Mutating a nanobody against a Ruminococcus minor capsid protein

The target is a minor capsid protein from Ruminococcus, or possibly one domain of it: MTIHGELVIHTGKCSEKALEKAQKYLDQEVIRTCAPYVPLDTGTLERSGKMSSDIGSGTVTWNTPYAKKQYYEGSSKGLRGARWFDRAKADHAEDWQDGVAKILGGEDGSNH

The starting nanobody, numbered sequentially along its chain: EVQLVESGGGLVQAGGSLRLSCVASGIDLDDYLKAWYRQPPGNERDWVATIFDDDPSFADSVKGRFTVSRDNAKNTLYLQMNSLEPEDTATYYCWDFLSNIWGQGTLVTVSS

Predicted structure:
């Protein structure tokens, strides 16, 4: 199960280093905030988010034999269940955007 | 061998301040997300703050009262807690994204 998060920035104000930092942040923050929503049995599916993702790539992957089935058909137990990325995004997307903006504003505000 | 060791907890009166430390061994503090969480008695762990490089984010309940900083030379992450309230009573944990390791926690008790 792979999720794509791409940063779209007007150039001239942001360095390549700032964009790289922001992408690394976003990938890690998505994994962190999704973790409580992911079905927890052995913990393999939850851990696969970190283990299968390339931090900074703009993609997050949960990679187990049953990841797609659990994403679309998984049973709920408390906060954990199906569609963990969609639910985490609904709850946290604004926070993700704010965090990215801080990284880009800090780098962008230094000089040219 | 990766370890996180929290310290600085104790008993403090409402309105007081404490600074918690998290000493990390074997962990690079740059380019990877670090976080503070807390677990109030009888409750689940709650997110408190995140830091990526030098850019912190905070839960709404602690904004304006808590700050986060780090000292790379000492491999130490700090949580400065000001204007403490009884609701801040909890065991405080630091967490590292790269290793997915938690410290053992440090207890903060805020009396009225």
């Amino acid at each position: 199960m792979t999720i794509h998060g791409e940063l779209v920035i007007h150039t001239g104000k942001c360095s390549e280093k700032a964009l790289e930092k922001a992408q690394k942040y976003l990938d890690q923050e998505v994994i962190r905030t999704c973790a409580p929503y992911v079905p927890l049995d052995t913990g393999t599916l939850e851990r696969s988010g970190k283990m299968s993702s390339d931090i900074g790539s703009g993609t997050v992957t949960w990679n187990t034999p049953y990841a797609k089935k659990q994403y679309y058909e998984g049973s709920s137990k408390g906060l954990r269940g199906a569609r963990w990325f969609d639910r985490a995004k609904a709850d946290h997307a604004e926070d993700w955007q704010d965090g990215v903006a801080k990284i880009l504003g800090g780098e962008d505000g230094s000089n040219h | 061998e990766v370890q996180l060791v929290e310290s600085g907890g104790g008993l403090v009166q409402a309105g007081g301040s404490l600074r918690l430390s998290c000493v990390a061994s074997g962990i690079d503090l740059d380019d990877y997300l670090k976080a503070w969480y807390r677990q109030p008695p009888g409750n689940e762990r709650d997110w408190v703050a995140t830091i990526f490089d030098d850019d912190p984010s905070f839960a709404d309940s602690v904004k304006g009262r808590f700050t986060v900083s780090r000292d790379n030379a000492k491999n130490t992450l700090y949580l400065q807690m000001n204007s403490l309230e009884p609701e801040d009573t909890a065991t405080y944990y630091c967490w590292d994204f790269l290793s997915n390791i938690w410290g053992q926690g440090t207890l903060v008790t805020v009396s009225s």

All structures and binding effects here are model predictions, and experiments might show something different.

Mutant 1. D53Y and S57R, both in CDR2, gave a predicted gain in affinity over the starting design. S57 had only grazed the target, whereas the longer, positive R57 formed a salt bridge with target D95 and lay along D98 and G99. Y53 traded a salt bridge with target K21 for packing against it, and removed a negative charge near target E107. Either mutation could have helped, although the nanobody's D55 lost its packing with target I103. This mutant became the template, the best design so far.

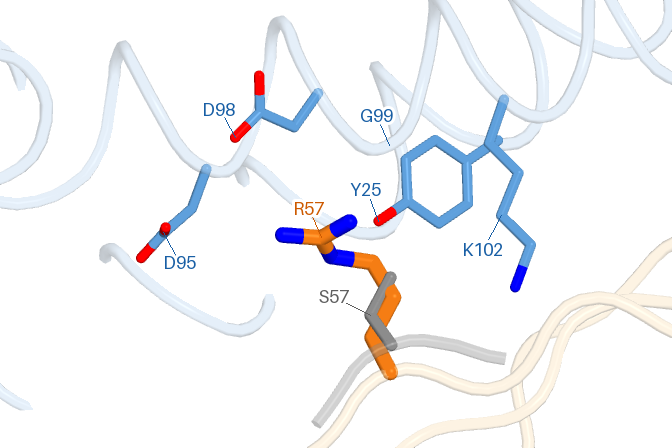
S57R near target Y25, D95, D98, G99 and K102, with the old side chain in gray, the new one in orange and target residues in blue. These views use one predicted model apiece and draw its polar contacts as dashes; the text goes by what most predictions agree on, which may be fewer bonds.

Mutant 2. F52M in CDR2, with F97Y and L98Y in CDR3, was likely to be highly detrimental to binding relative to the template. No reliable binding arrangement emerged. F52 had rested against target K21, K24, Y25 and I103, and F97 against Q28, I31, K50 and I55, while the L98 backbone had hydrogen-bonded to K50. Losing a ring at 52 or adding a hydroxyl near the target isoleucines may have been costly. The template stayed.

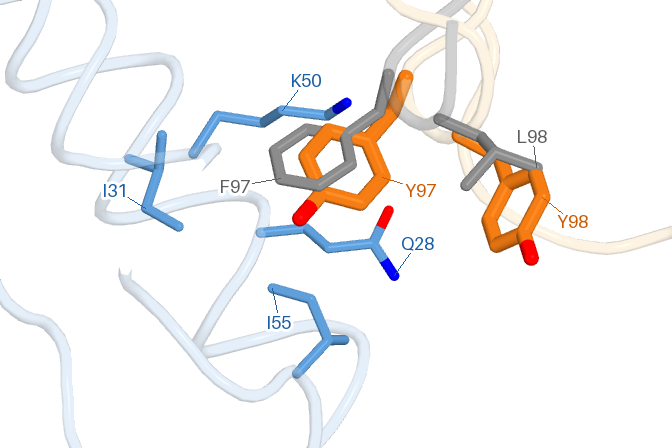
F97Y and L98Y, laid onto the template's pose, with target Q28, I31, K50 and I55.

Mutant 3. The variant with D31Y in CDR1 and R57Y in CDR2 was predicted to be a much weaker binder than the template. Its position on the target was uncertain. Neutral tyrosines could reproduce neither the salt bridge from D31 to target K24 nor that from R57 to target D95, and their bulk may have added to the cost. Both were discarded.

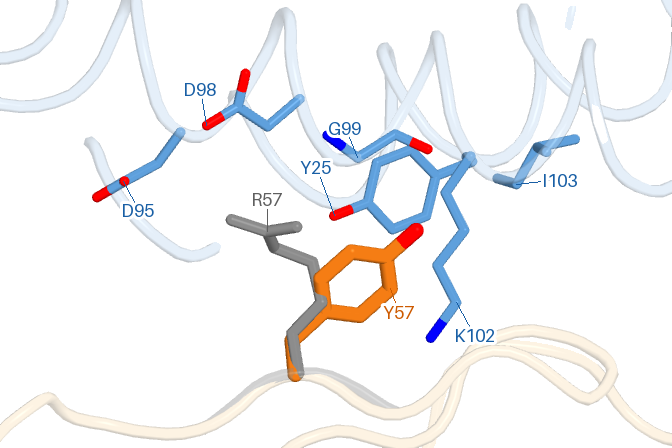
R57Y, placed on the template's pose, with target Y25, D95, D98, G99 and K102.

Mutant 4. With Y32F in CDR1, Y53Q and P56V in CDR2 and L98W in CDR3, predicted affinity decreased sharply. No dependable complex was obtained. In the template, Y32 had brushed target Q28, Y53 had leaned on K21, and P56 and L98 had made backbone hydrogen bonds to K102 and K50. Such bonds need no particular side chain, so the old contacts did not identify a cause. None was kept.

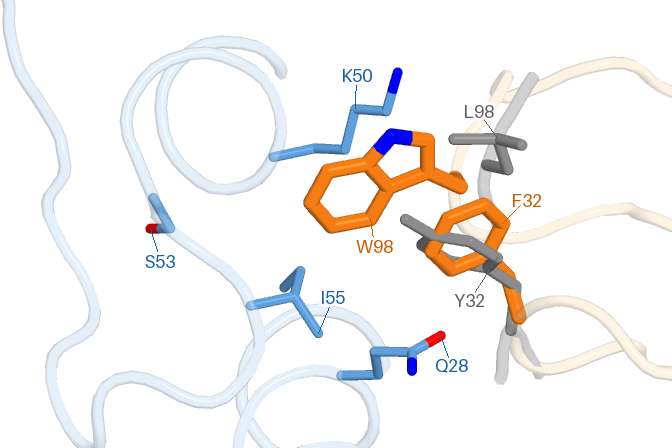
L98W and Y32F, overlaid on the template's pose, with target Q28, K50 and I55.

Mutant 5. Y53D and P56T in CDR2, with N100Y in CDR3, brought a computed gain in affinity. N100 had made no lasting contact, but Y100 hydrogen-bonded to target E46 and settled against E46, R47 and K50. Tyrosine suits such a helical surface, offering a ring to the long side chains and a hydroxyl to the carboxylate. D53 restored the salt bridge to target K21, and T56 retained the backbone bond to K102. The mutations shared the credit and entered the template together.

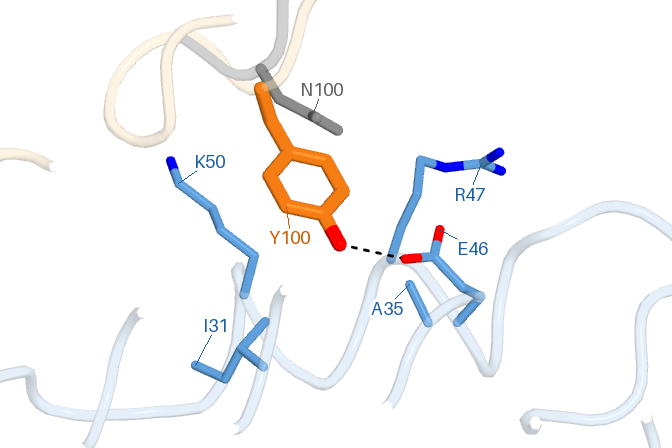
N100Y with target I31, A35, E46, R47 and K50.

Mutant 6. Y32F and L33Y in CDR1, D55N in CDR2 and F97W in CDR3 were together expected to harm binding severely. The mutant could not be placed with confidence. Y32 and D55 had been marginal contacts, but L33 had nestled among target Y25, Q28, E29 and R32, and F97 between Q28, I31, K50 and I55. Enlarging both of these plausibly crowded the interface. The template was retained.

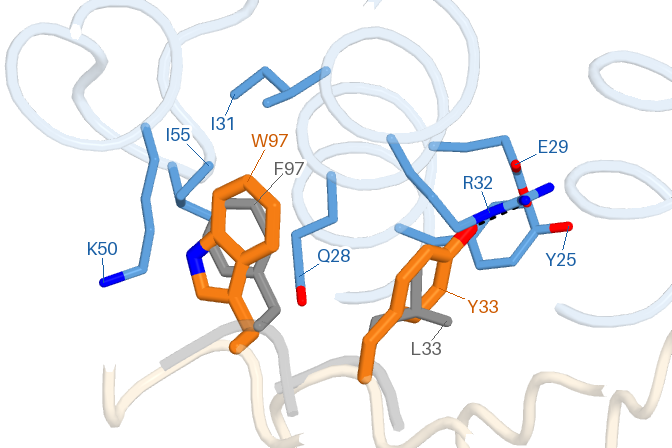
L33Y and F97W with target Y25, Q28, E29, I31, R32, K50 and I55.

Mutant 7. The variant carrying L33T in CDR1, D54E and D55F in CDR2 and L98F in CDR3 was modelled as a stronger binder. Where D55 had only skimmed target K102 and I103, F55 packed against both, giving their nonpolar carbons a suitable partner. T33 gave up leucine's packing but kept the backbone bond to target Q28, F98 kept that to K50, and E54 made no persistent contact. F52 lost its packing with target K24, as did D53 with K21, and R57 now lay near the like-charged K102. F55 was the likeliest contributor, though it was not tested alone. All four were carried forward.

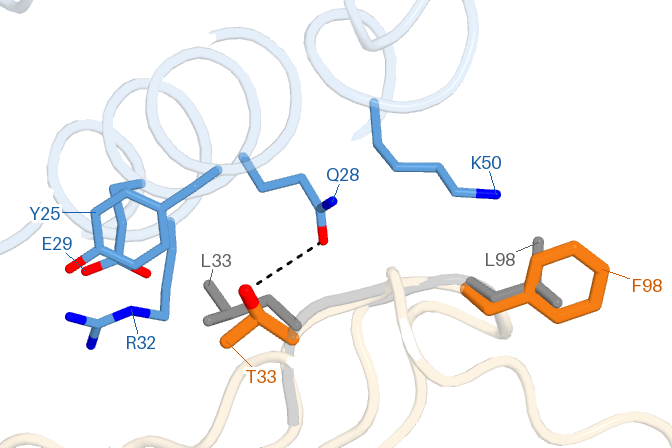
L33T and L98F with target Y25, Q28, E29, R32 and K50.

Mutant 8. After D31E in CDR1, F52L in CDR2, and F97I and Y100K in CDR3, predicted affinity fell steeply. No trustworthy pose resulted. E31 preserved the charge facing target K24 but lengthened its reach. The other mutations removed rings from the surfaces around target Y25 and I31, and K100 would have brought positive charge toward target R47 and K50. Lost packing and repulsion were both possible causes. The template was unchanged.

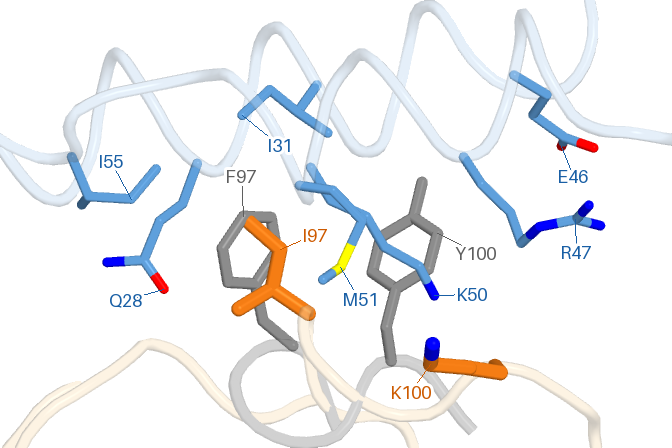
F97I and Y100K with target Q28, I31, E46, R47, K50 and I55.

Mutant 9. D28I and Y32N in CDR1, with F52Y and R57N in CDR2, produced essentially no change in computed affinity. Position 28 made no steady contact either way. N32 gained packing and a hydrogen bond with target Q28, and Y52 kept the ring's contacts while bonding to the backbone of target K21. However, N57 lost the salt bridge to target D95, and the nanobody's D31 lost its hold on K24 and Q28. Gains and losses apparently cancelled, so neither salt bridge seemed indispensable. The template stayed.

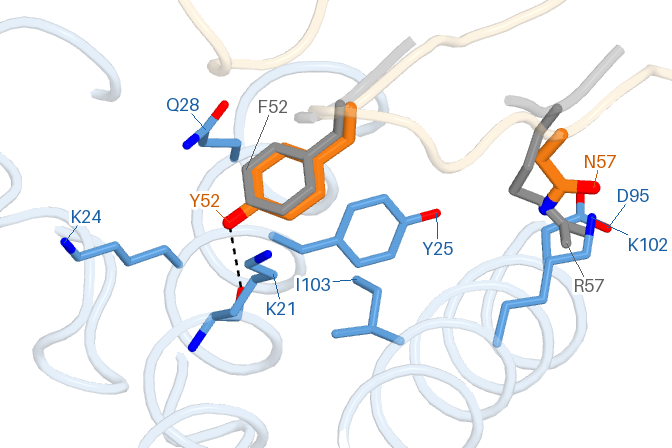
F52Y and R57N with target K21, K24, Y25, D95, K102 and I103.

Mutant 10. F55R and R57F in CDR2, with W95F and Y100D in CDR3, were likely to be very damaging to binding. The complex was too uncertain to read. R55 would have set a positive charge beside target K102, F57 could not pair with target D95, and F95 offered target R32 a smaller ring. D100 would have put an acid where tyrosine had bonded to target E46. Any of these might have contributed, and all were dropped.

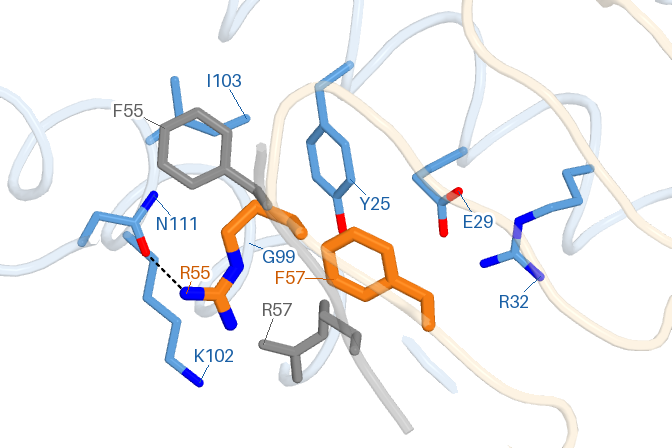
R57F and F55R with target Y25, E29, R32, K102 and I103.

Mutant 11. The variant with T33A in CDR1 and T50I and R57P in CDR2 was computed to be a far weaker binder. It found no convincing placement. T33 had bonded to target Q28 through its backbone, which alanine could also do, and T50 had touched target R32. Proline removed the charge that paired with target D95 and may also have distorted the nanobody's backbone. The template was kept.

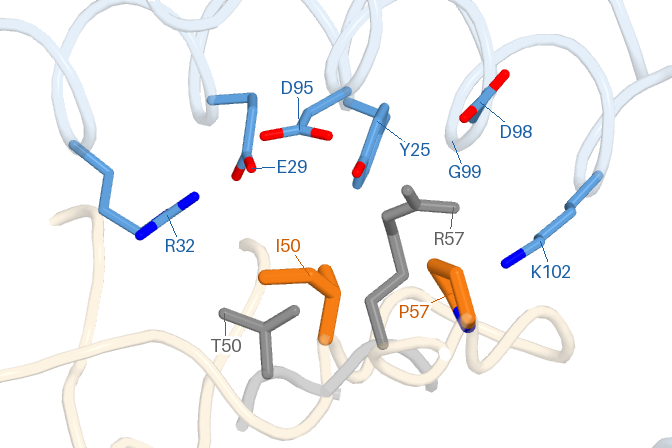
R57P and T50I with target Y25, E29, R32, D95, D98 and K102.

Mutant 12. With T33L in CDR1, F52R and D53E in CDR2 and Y100Q in CDR3, expected affinity dropped greatly. The binding geometry was unresolved. Leucine had been tolerated at 33 earlier, and E53 kept the charge facing target K21. More probable causes were R52, a positive group replacing a ring beside that lysine, and Q100, which lacked tyrosine's broad face for target I31, E46, R47 and K50. None was adopted.

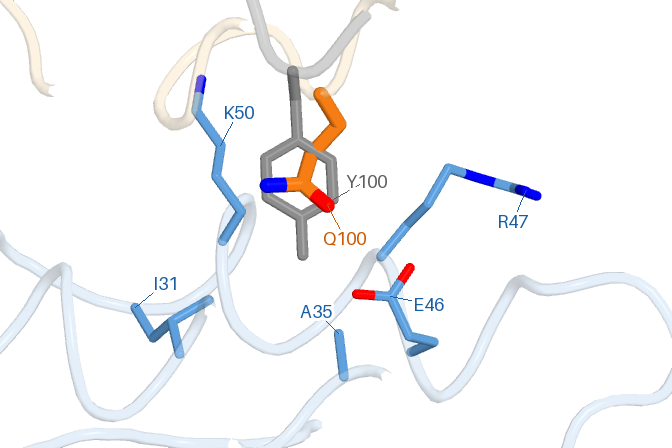
Y100Q, superimposed on the template's pose, with target I31, E46, R47 and K50.

Mutant 13. Y32I in CDR1 and D53E in CDR2 led to a predicted loss in affinity. Like tyrosine, I32 only brushed target Q28. E53 kept the salt bridge to target K21 and added packing against it, while T33 gained packing with target Q28. The contacts therefore did not explain the loss, and the template stayed.

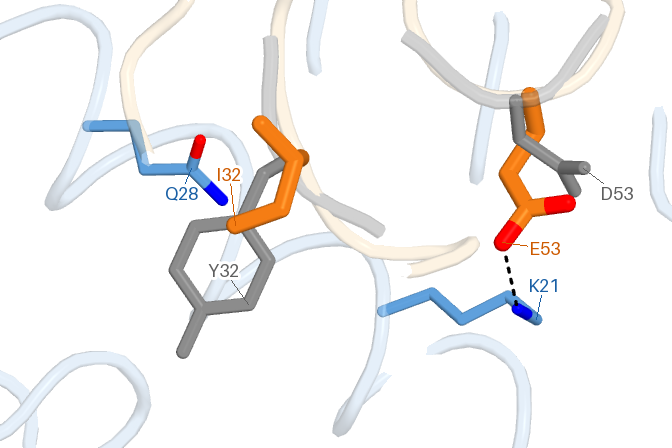
D53E and Y32I with target K21 and Q28.

Mutant 14. Y32F in CDR1, with D53R and F55W in CDR2, was predicted to be strongly detrimental to binding. The nanobody shifted on the target, none of the new side chains held a stable contact, and Y100 left target I31. R53 reversed the charge that had paired with target K21, and W55 may have been too large for phenylalanine's place against K102 and I103. The mutations were set aside.

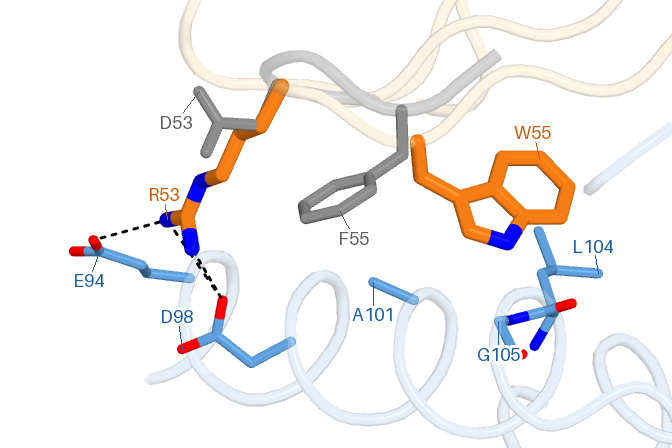
F55W and D53R, with the old binder laid onto the new pose, and target E94, D98, A101, L104 and G105.

Mutant 15. The variant with Y32W in CDR1, F52W in CDR2 and F97M in CDR3 was expected to bind much more weakly. W32 reached target K50 and I55, which F97 had covered, while M97 lay against Q28, I31 and R32. W52 kept its predecessor's neighbors and added target K24, but the nanobody's D31 lost its contacts with K24 and Q28. The larger rings seemed to displace existing interactions, and the template was retained.

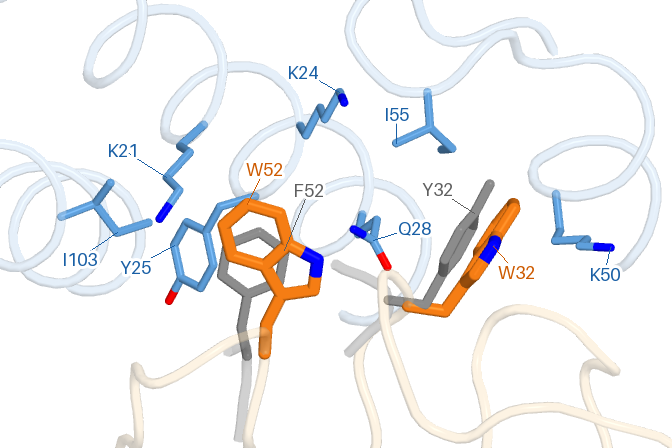
F52W and Y32W with target K21, K24, Y25, Q28, K50, I55 and I103.

Mutant 16. With D31T and Y32N in CDR1, T50I in CDR2 and Y100F in CDR3, modelled affinity decreased greatly. T31 lost aspartate's contacts with target K24 and Q28, N32 merely grazed Q28, and I50 still touched R32. Lacking a hydroxyl, F100 lost the bond to target E46 and lay against R47, K50 and M51. Framework W47 left target R32, and the backbone bond to K50 passed from F98 to F97. New packing by T33 and F52 apparently could not offset the lost polar contacts. The template stayed.

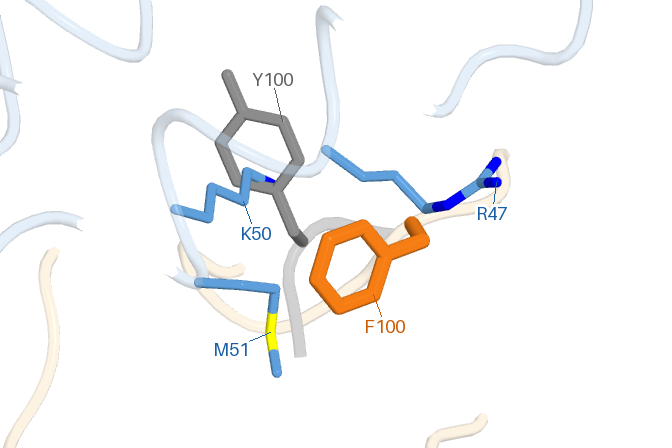
Y100F, with the old binder laid onto the new pose, and target R47, K50 and M51.

Mutant 17. D31Q in CDR1, with W95E and F97N in CDR3, gave a large predicted loss in affinity. No credible pose was found. Q31 removed the charge paired with target K24. E95 might have attracted target R32 but sacrificed the ring against it, and the small, polar N97 was probably a poor partner for target I31 and I55. None was carried forward.

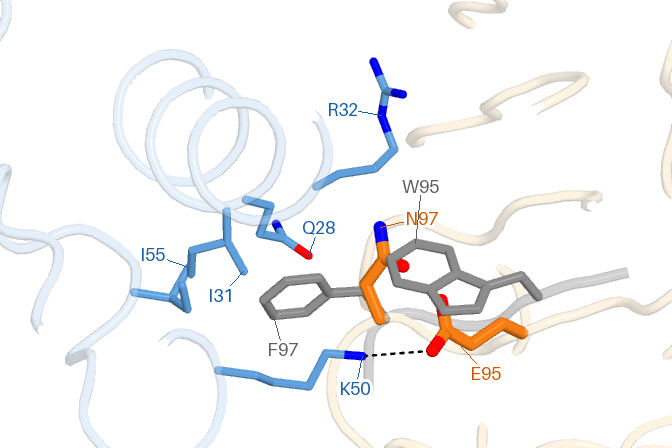
F97N and W95E with target Q28, I31, R32, K50 and I55.

The best design overall was mutant 7, which differed from the start by L33T, D54E, D55F, P56T, S57R, L98F and N100Y. It was predicted to bind far better than the starting nanobody, with a confidently modelled interface.

Its sequence was: EVQLVESGGGLVQAGGSLRLSCVASGIDLDDYTKAWYRQPPGNERDWVATIFDEFTRFADSVKGRFTVSRDNAKNTLYLQMNSLEPEDTATYYCWDFFSYIWGQGTLVTVSS

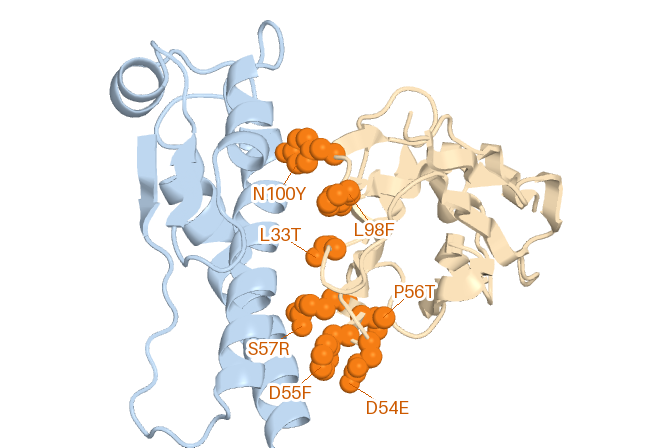
The whole final complex, with the target in pale blue, the binder in pale orange and side chains that differ from the start as orange spheres.

The predictions favored aromatic side chains laid across the target's helices, though no mutation was tested alone. These were nanobody F52, or perhaps tyrosine, against target K21, Y25 and I103; F55 against K102 and I103; F97 against Q28, I31, K50 and I55; and Y100, with its hydroxyl bonded to E46. Nanobody W95, W47, T50 and Y37 surrounded target R32. Complementary charges were also favored, with nanobody D31 and D53 facing target K24 and K21, and R57 facing target D95. Positions 33, 56 and 98 bonded through their backbones and each accepted more than one side chain.

The predictions argued against replacing W95, F97 or Y100, losing the ring at 52, or enlarging 52 or 55 to tryptophan. They also disfavored combinations that replaced D31 or T50, put an aromatic or proline at 57, or set new positive charges at 52, 53, 55 or 100, beside the target's lysines and arginines.